Interviewer: The target is a DUF7344 domain-containing protein from Halobacteriales.

Target sequence: MTHGVDEATVRDKRLEDAGIDSNRLGDALDDPHCQYLLQYLRDTTGSASISDCATYVVSQITDSPQEEVSDDVLRRVQTWFYHGQLPMLDEHGVVEFDPDSRTVRLADDSPV

Starting nanobody, numbered sequentially along the chain: EVQLVESGGGLVQAGGSLRLSCVASGIIGSRYTFAWYRQPPGNERDWVATIFRRSANYADSVKGRFTVSRDNAKNTLYLQMNSLEPEDTATYYCWDFYNLIWGQGTLVTVSS

Computed backbone of the complex, before any changes:
């Protein structure tokens, strides 16, 4: 087994073994935005707000203090998370997303 | 510095199609997440679609009608818009989630 390609291949096979569509979810799990989001959720007790998730993710991508992240950038990431990323991750059992309260948590039976 | 340039906008009748392009001045490798947003006249920018590698998520209002794709050899992202409706009238912007930059936008006007 070598470098990061081997890790993605192992994960995709594991998802297939669990009956999950590895094409779409596998691409998401390789996206740095999703990786930081899931890292944050793993380190958070209980649910996190979408606002806190977006703030963390942007701060990590930009290597900047959370206080310095632009409100405009945060709104764009939150909109994407709310309408796209989180519904998709919820559909695949990775997270539990509550759009009414705008909170998310890692699913107990997450395949990843 | 990375720059994004959108093109392909114009006037089209309802039911018609347009293909938008977003050309990046830098290499848009498989690790970059890109999105299309749109700003209807007098409104805020709304999320339309996001792509990472070959996998895309779409806003409900465009799902089934719009398709996002990328051509890494040409450093170009595309938005194929079919079955256009007057409500699709907006300036369309390409967004780079890694570098956190916009293109200048391209205007799409859909007449009834």
């Amino acid at each position: 087994m070598t470098h990061g390609v081997d890790e993605a291949t192992v994960r995709d096979k594991r998802l297939e073994d669990a009956g999950i569509d590895s094409n779409r979810l596998g691409d998401a799990l390789d996206d740095p935005h999703c990786q930081y989001l899931l890292q944050y959720l793993r380190d958070t007790t209980g649910s996190a707000s979408i606002s806190d998730c977006a703030t963390y993710v942007v701060s990590q991508i930009t290597d900047s203090p959370q206080e310095e992240v632009s409100d405009d950038v945060l709104r764009r990431v939150q909109t994407w998370f709310y309408h796209g990323q989180l519904p998709m991750l919820d559909e695949h059992g990775v997270v539990e997303f509550d759009p009414d309260s705008r909170t998310v948590r890692l699913a107990d039976d997450s395949p990843v | 510095e990375v720059q994004l340039v959108e093109s392909g906008g114009g006037l089209v009748q309802a039911g018609g199609s347009l293909r938008l392009s977003c050309v990046a001045s830098g290499i848009i490798g498989s690790r970059y997440t890109f999105a299309w947003y749109r700003q209807p006249p007098g409104n805020e920018r709304d999320w339309v679609a996001t792509i990472f590698r070959r996998s895309a998520n779409y806003a409900d209002s465009v799902k089934g009608r719009f398709t996002v794709s990328r051509d890494n050899a040409k450093n170009t992202l595309y938005l194929q818009m079919n079955s256009l409706e007057p409500e699709d009238t907006a300036t369309y912007y390409c967004w780079d989630f890694y570098n956190l930059i916009w293109g200048q936008g391209t205007l799409v006007t859909v007449s009834s």

Designer: All the structures and effects here are a model's predictions, and real binding may differ.

Interviewer: The first edit is F97V, in CDR3. The binder's Phe97 lies against the target's His33, Val77 and Trp80, and its backbone hydrogen-bonds to His33. Which way does binding move?

Designer: Downward, by prediction. The model cannot place this mutant reliably, so there are no new contacts to read. This design may depend on the ring's bulk. We keep the starting sequence as the working design.

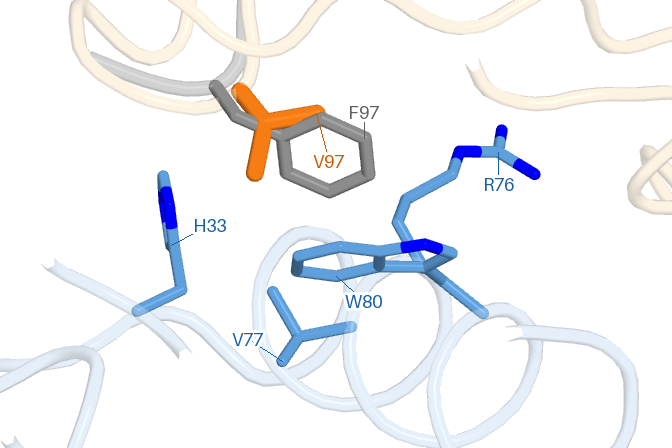
F97V beside the target's His33, Arg76, Val77 and Trp80, with the old side chain gray, the new one orange and target residues blue. These views use one predicted model apiece and draw its polar contacts as dashes; only those that persist from model to model count as bonds in the text.

Interviewer: In CDR2, Thr50 touches the target's Trp80. Would T50P bind more weakly or more strongly than the working design?

Designer: More weakly, the model suggests, and the binder's position is uncertain. Proline removes a hydroxyl and constrains the backbone, either of which could upset the fit.

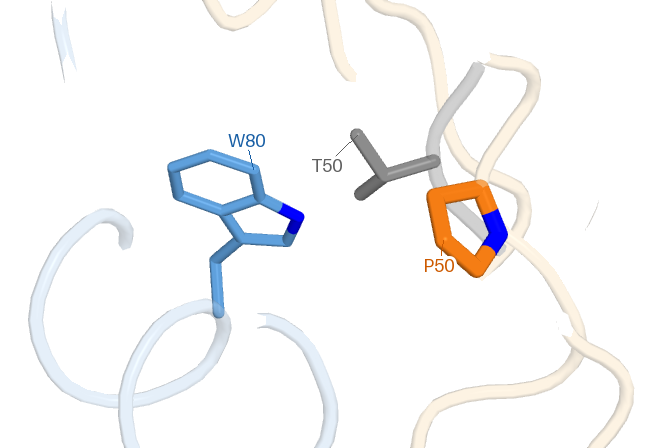
T50P next to the target's Trp80.

Interviewer: Phe52, also in CDR2, rests on the target's Asp27, Asp30, Asp31 and Pro32. What happens with F52L?

Designer: Predicted binding improves greatly, and this becomes the working design. Leucine touches just Asp27 and Asp31, while the binder's Arg54 gains a salt bridge to the target's Asp12 and a backbone hydrogen bond to Asp27. The smaller side chain probably lets the loop settle against this acidic patch.

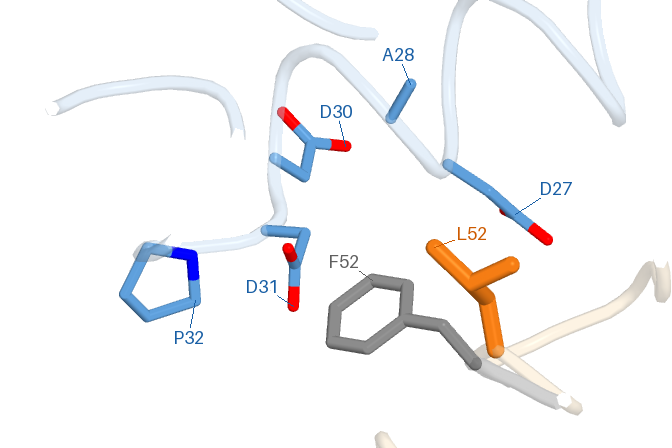
F52L among the target's Asp27, Asp30, Asp31 and Pro32.

Interviewer: Its neighbor Arg53 forms a salt bridge with the target's Asp30. In which direction does R53N take binding?

Designer: Sharply downward in the prediction, with no dependable placement of the binder. Asparagine has no charge to pair with Asp30, which may matter in this particular design, but there is no trustworthy structure to check.

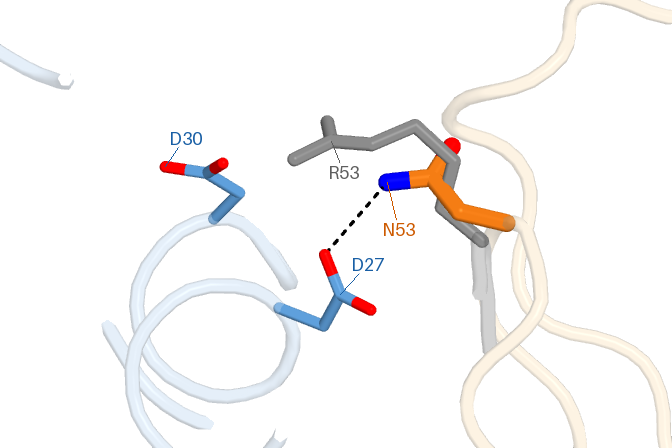
R53N near the target's Asp27 and Asp30.

Interviewer: In CDR1, Thr33 hydrogen-bonds to the target's Asp31 and touches its His33 and Trp80. Is T33I weaker or stronger?

Designer: Weaker, the model expects. Isoleucine touches Asp31 but cannot hydrogen-bond to it, and the other two contacts go. The binder's Asn57 also swaps its hydrogen bond from the target's Trp80 to Arg24. A hydroxyl seems to suit the aspartate better than a hydrocarbon does.

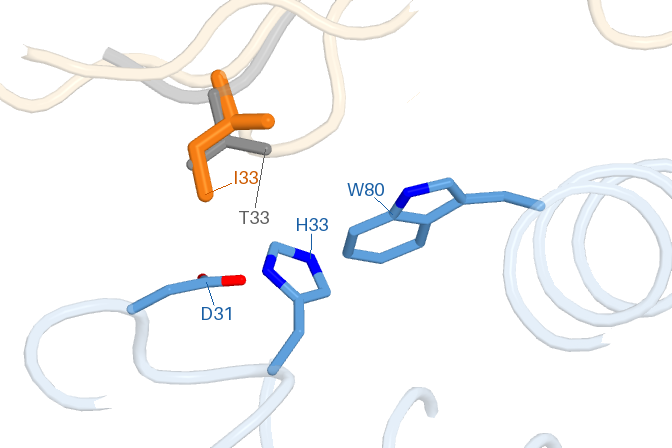
T33I with the target's Asp31, His33 and Trp80.

Interviewer: Leu100, in CDR3, sits against the target's Thr62 and Val73. What does L100N do?

Designer: Predicted binding deteriorates badly. Asparagine keeps only Val73, and the binder shifts, losing the hydrogen bonds from its Phe97 backbone to the target's His33 and from its Trp102 to Asp72. A polar amide is probably a poor match for this largely nonpolar patch.

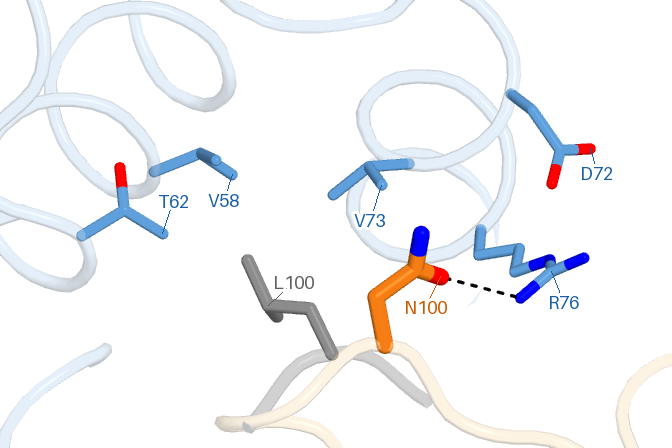
L100N near the target's Val58, Thr62, Asp72, Val73 and Arg76.

Interviewer: Thr50 now hydrogen-bonds to the target's Trp80 as well as touching it. Which way does T50G move binding?

Designer: Steeply downward, by prediction, with no reliable arrangement of the complex. Glycine and proline both lack threonine's hydroxyl and both change the backbone's flexibility, so either could explain the two losses.

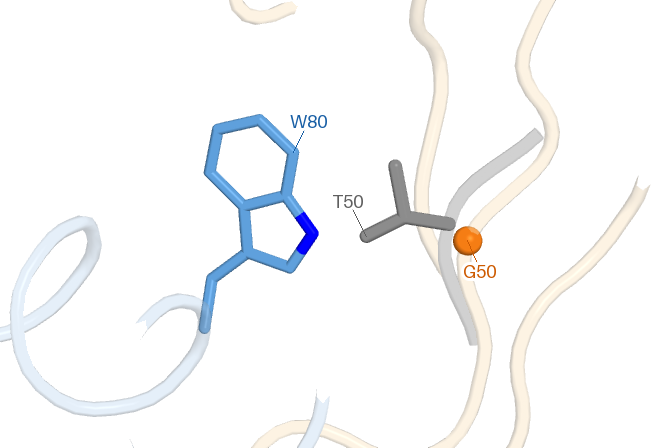
T50G next to the target's Trp80.

Interviewer: Phe97 still meets the target's His33, Val77 and Trp80. Would F97W be weaker or stronger?

Designer: Weaker, according to the model. Tryptophan keeps those contacts and adds Arg76, but the binder's Arg45 comes close to that like-charged target residue. The hydrogen bonds from the binder's Asn57 to Trp80 and Trp102 to Asp72 also disappear. The larger ring may disturb the fit around it.

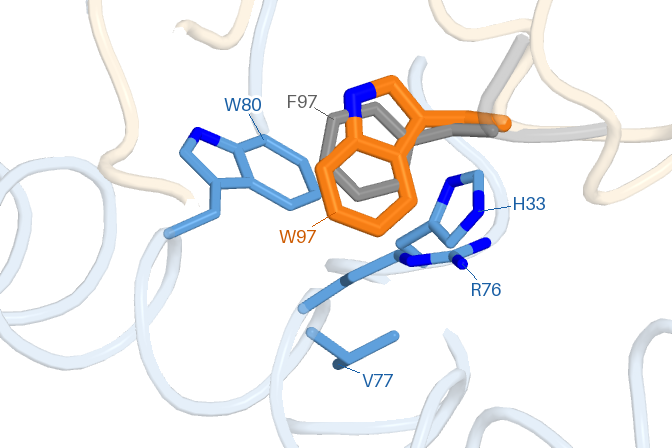
F97W among the target's His33, Arg76, Val77 and Trp80.

Interviewer: Arg54, in CDR2, forms salt bridges with the target's Asp12 and Asp27, touches Asn23, and hydrogen-bonds to Asp27 through its backbone. What happens with R54K?

Designer: Computed binding falls a long way. Lysine only grazes Asp27, and both salt bridges vanish. Positive charge alone seems insufficient, probably because arginine's longer reach and broad guanidinium group let it engage both aspartates.

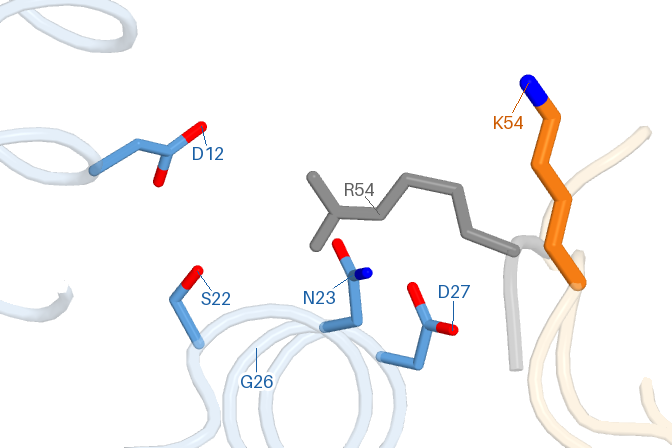
R54K near the target's Asp12, Ser22, Asn23 and Asp27.

Interviewer: Back to Leu100, against the target's Thr62 and Val73. What is the direction for L100F?

Designer: Upward, the model predicts, and it joins F52L in the working design. Phenylalanine keeps both contacts and reaches the target's Val58 and Ile61. Covering more nonpolar surface apparently outweighs losses in the binder's framework, where Tyr37 gives up a hydrogen bond to the Arg76 backbone and Trp47 leaves Trp80 and Gly84.

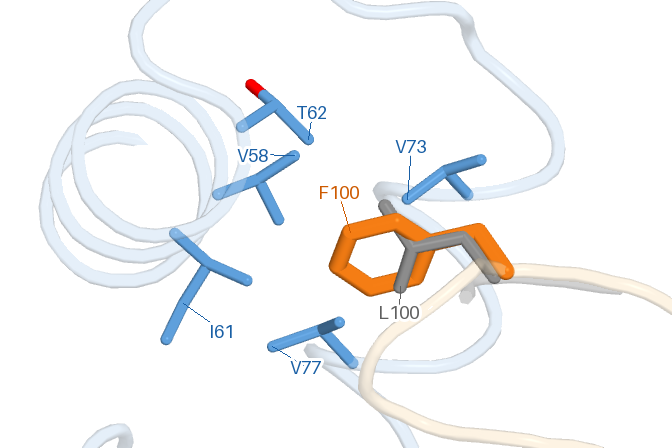
L100F with the target's Val58, Ile61, Thr62 and Val73.

Interviewer: With Phe100 covering the target's Val58, Ile61, Thr62 and Val73, is F100M weaker or stronger?

Designer: Much weaker, by prediction. Methionine misses Ile61, and although the binder's Tyr37 regains its hydrogen bond, that doesn't compensate. A broad, rigid ring likely fills this patch better than a flexible chain.

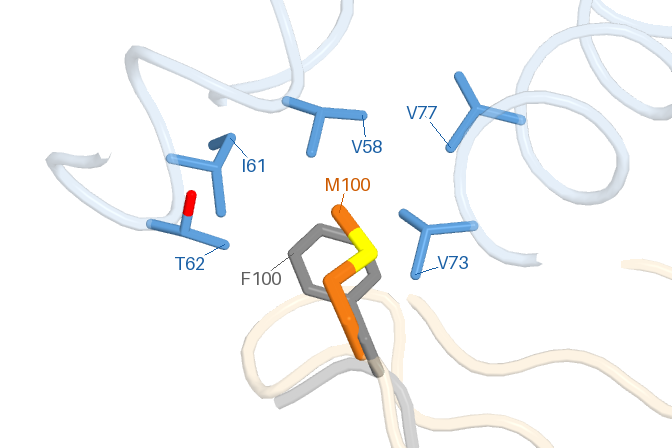
F100M with the target's Val58, Ile61, Thr62 and Val73.

Interviewer: Arg53 currently touches the target's Asp27 and pairs with Asp30. What happens when this working design carries R53N?

Designer: Predicted binding stays about level, and the edit isn't adopted. Asparagine loses the salt bridge but hydrogen-bonds to Asp27. The same edit was very costly before L100F, so the better fit at Phe100 may make the charge dispensable.

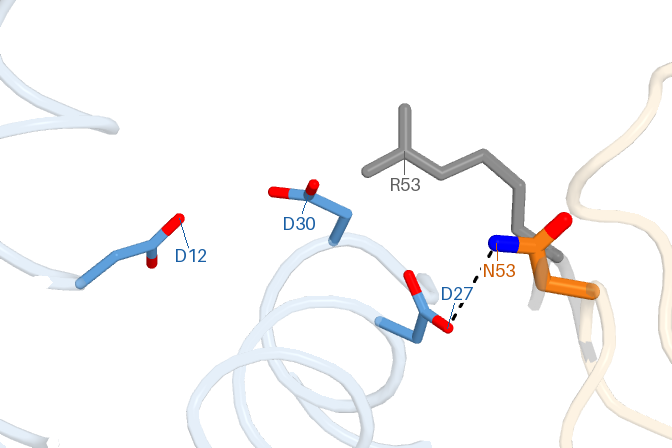
R53N near the target's Asp12, Asp27 and Asp30.

Interviewer: Phe97 now lies against the target's Arg76, Val77 and Trp80, with its backbone bonded to His33. Which way does F97H go?

Designer: Far downward in the model. Histidine keeps the backbone bond, Val77 and Trp80, and trades Arg76 for contact with His33. That small change hardly explains the drop, though a polar ring may be unwelcome here.

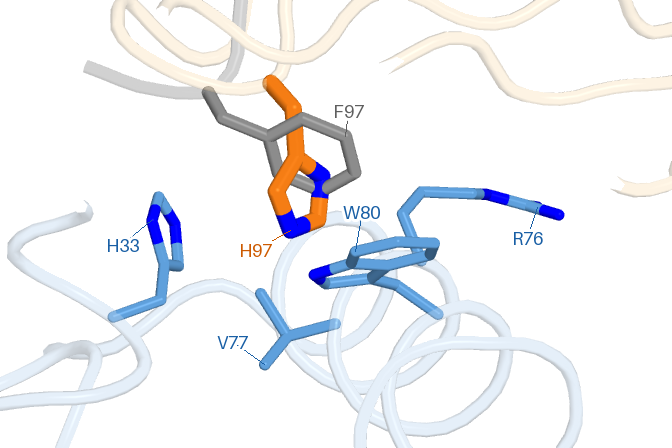
F97H among the target's His33, Arg76, Val77 and Trp80.

Interviewer: Ser55, in CDR2, only brushes the target's Arg24 and Asp27. Would S55F be weaker or stronger?

Designer: Probably neither, as the predictions are roughly equal. The ring rests on the target's Asn23 and Arg24, polar residues that may offer it little reward. Serine stays.

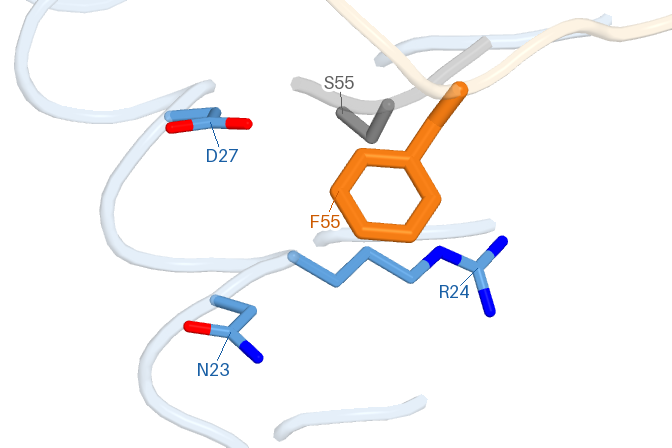
S55F near the target's Asn23, Arg24 and Asp27.

Interviewer: What happens with F97Y, where phenylalanine has the same contacts with the target's Arg76, Val77 and Trp80 and the backbone bond to His33?

Designer: Modelled binding deteriorates greatly. Tyrosine keeps all of them, so the contacts don't explain it. Burying the extra hydroxyl could be costly, which would agree with the histidine result.

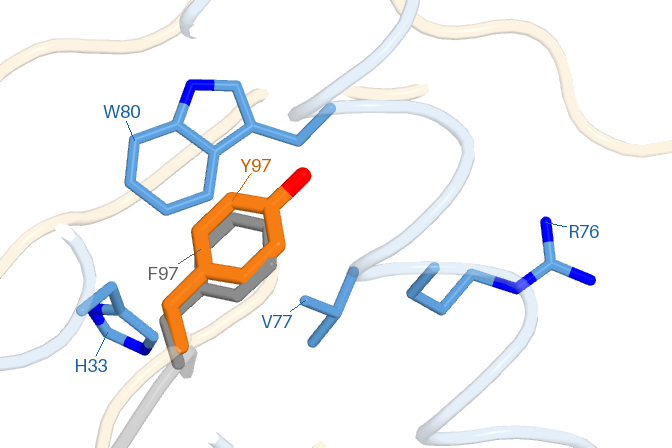
F97Y among the target's His33, Arg76, Val77 and Trp80.

Interviewer: This mutant combines N57Q and F97V. Asn57, in CDR2, touches the target's Gly84, while Phe97 still meets Arg76, Val77 and Trp80 and bonds to His33. Which way does binding move?

Designer: Upward, by prediction, and both edits enter the working design. The longer Gln57 hydrogen-bonds to the target's Trp80 and Gln85. Val97 keeps the backbone bond and touches His33 and Trp80. In the binder's framework, Glu44 gains a salt bridge to Arg76, Tyr37 bonds to that residue's backbone again and Trp47 returns to Trp80, though Trp102 loses its bond to Asp72.

Neither edit can take the credit alone. F97V hurt the starting design, so its effect may depend on the surrounding sequence, or glutamine may be making up for it.

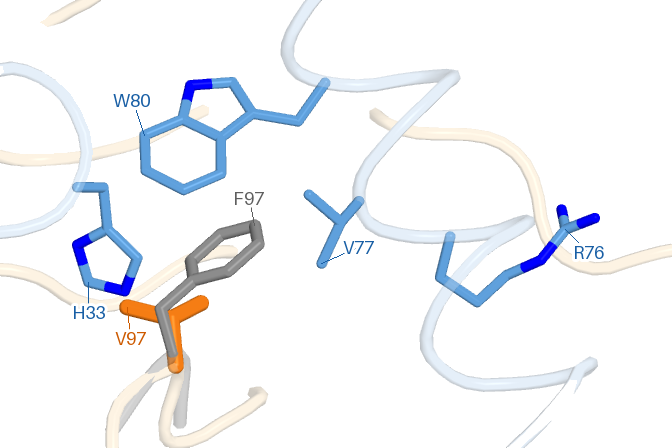
F97V among the target's His33, Arg76, Val77 and Trp80.

Interviewer: Leu52 touches the target's Asp27 and Asp31. Is L52S weaker or stronger?

Designer: Much weaker, the model expects. Serine retains only Asp27. The binder's Arg54 loses a hydrogen bond to Asn23 and approaches the target's like-charged Arg11, and the salt bridge from Glu44 to Arg76 breaks. With phenylalanine also worse than leucine, a medium-sized nonpolar side chain seems to position this loop best.

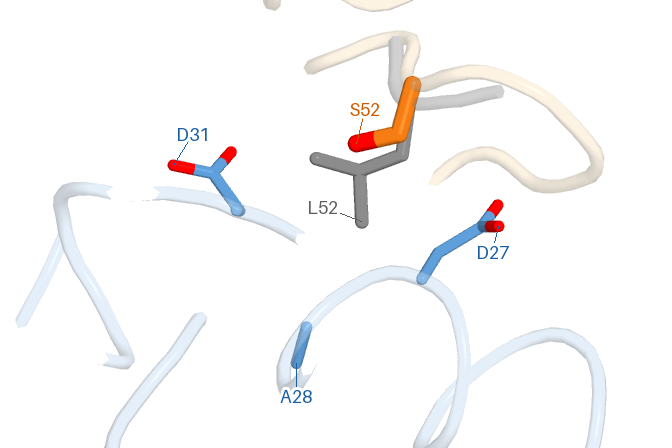
L52S near the target's Asp27, Ala28 and Asp31.

Interviewer: Gln57 hydrogen-bonds to the target's Trp80 and Gln85. What does Q57F do?

Designer: Predicted binding drops sharply. Phenylalanine makes neither bond and lies against the target's Arg24 and Met88 instead, while the binder's Arg54 loses its hold on Asn23. The position appears to need hydrogen bonding more than bulk.

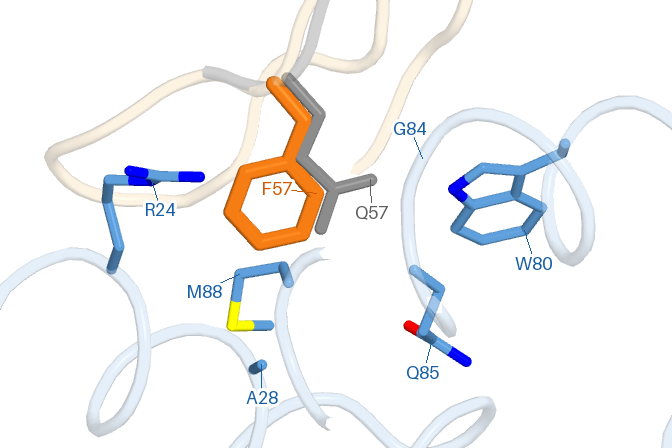
Q57F near the target's Arg24, Trp80, Gln85 and Met88.

Interviewer: Which design comes out best overall?

Designer: The one carrying F52L, N57Q, F97V and L100F. It is predicted to bind far better than the start, and the model is confident about its interface.

Its sequence is: EVQLVESGGGLVQAGGSLRLSCVASGIIGSRYTFAWYRQPPGNERDWVATILRRSAQYADSVKGRFTVSRDNAKNTLYLQMNSLEPEDTATYYCWDVYNFIWGQGTLVTVSS

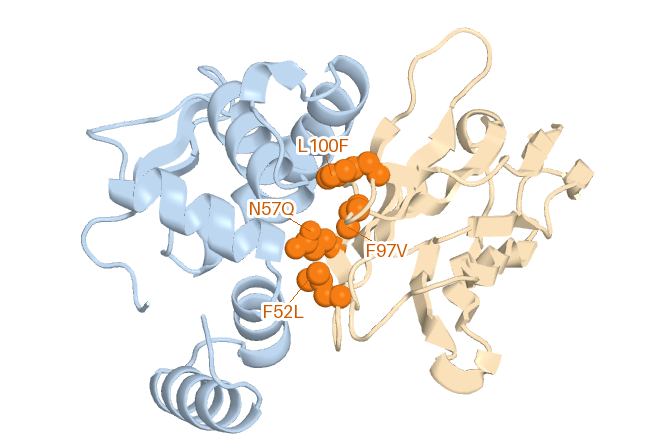
The whole final complex, with the target pale blue, the binder pale orange and the side chains that differ from the start as orange spheres.

Interviewer: So what does this target want from a binder?

Designer: At the target's acidic patch, the predictions favor Arg54 spanning Asp12 and Asp27, a medium-sized nonpolar Leu52 beside it, and Thr33 offering a hydroxyl to Asp31. Around the target's Trp80, they favor hydrogen bonds from Thr50 and Gln57, the latter adopted together with Val97. On the patch formed by Val58, Ile61, Thr62 and Val73, they favor the broad ring of Phe100.

Binder position 97 bonds to the target's His33 through its backbone and seems to suit a plain hydrocarbon side chain, phenylalanine or valine depending on context. The binder's Tyr37, Glu44, Trp95 and Trp102 gather around the target's Arg76, though no edit tests them directly. Position 55 tolerates phenylalanine, and position 53 tolerates asparagine once Phe100 is present.

The predictions argue against lysine at 54, isoleucine at 33, glycine or proline at 50, serine or phenylalanine at 52, phenylalanine at 57, polar or larger rings at 97, and asparagine or methionine at 100. They also suggest keeping the binder's arginines away from the target's Arg11 and Arg76.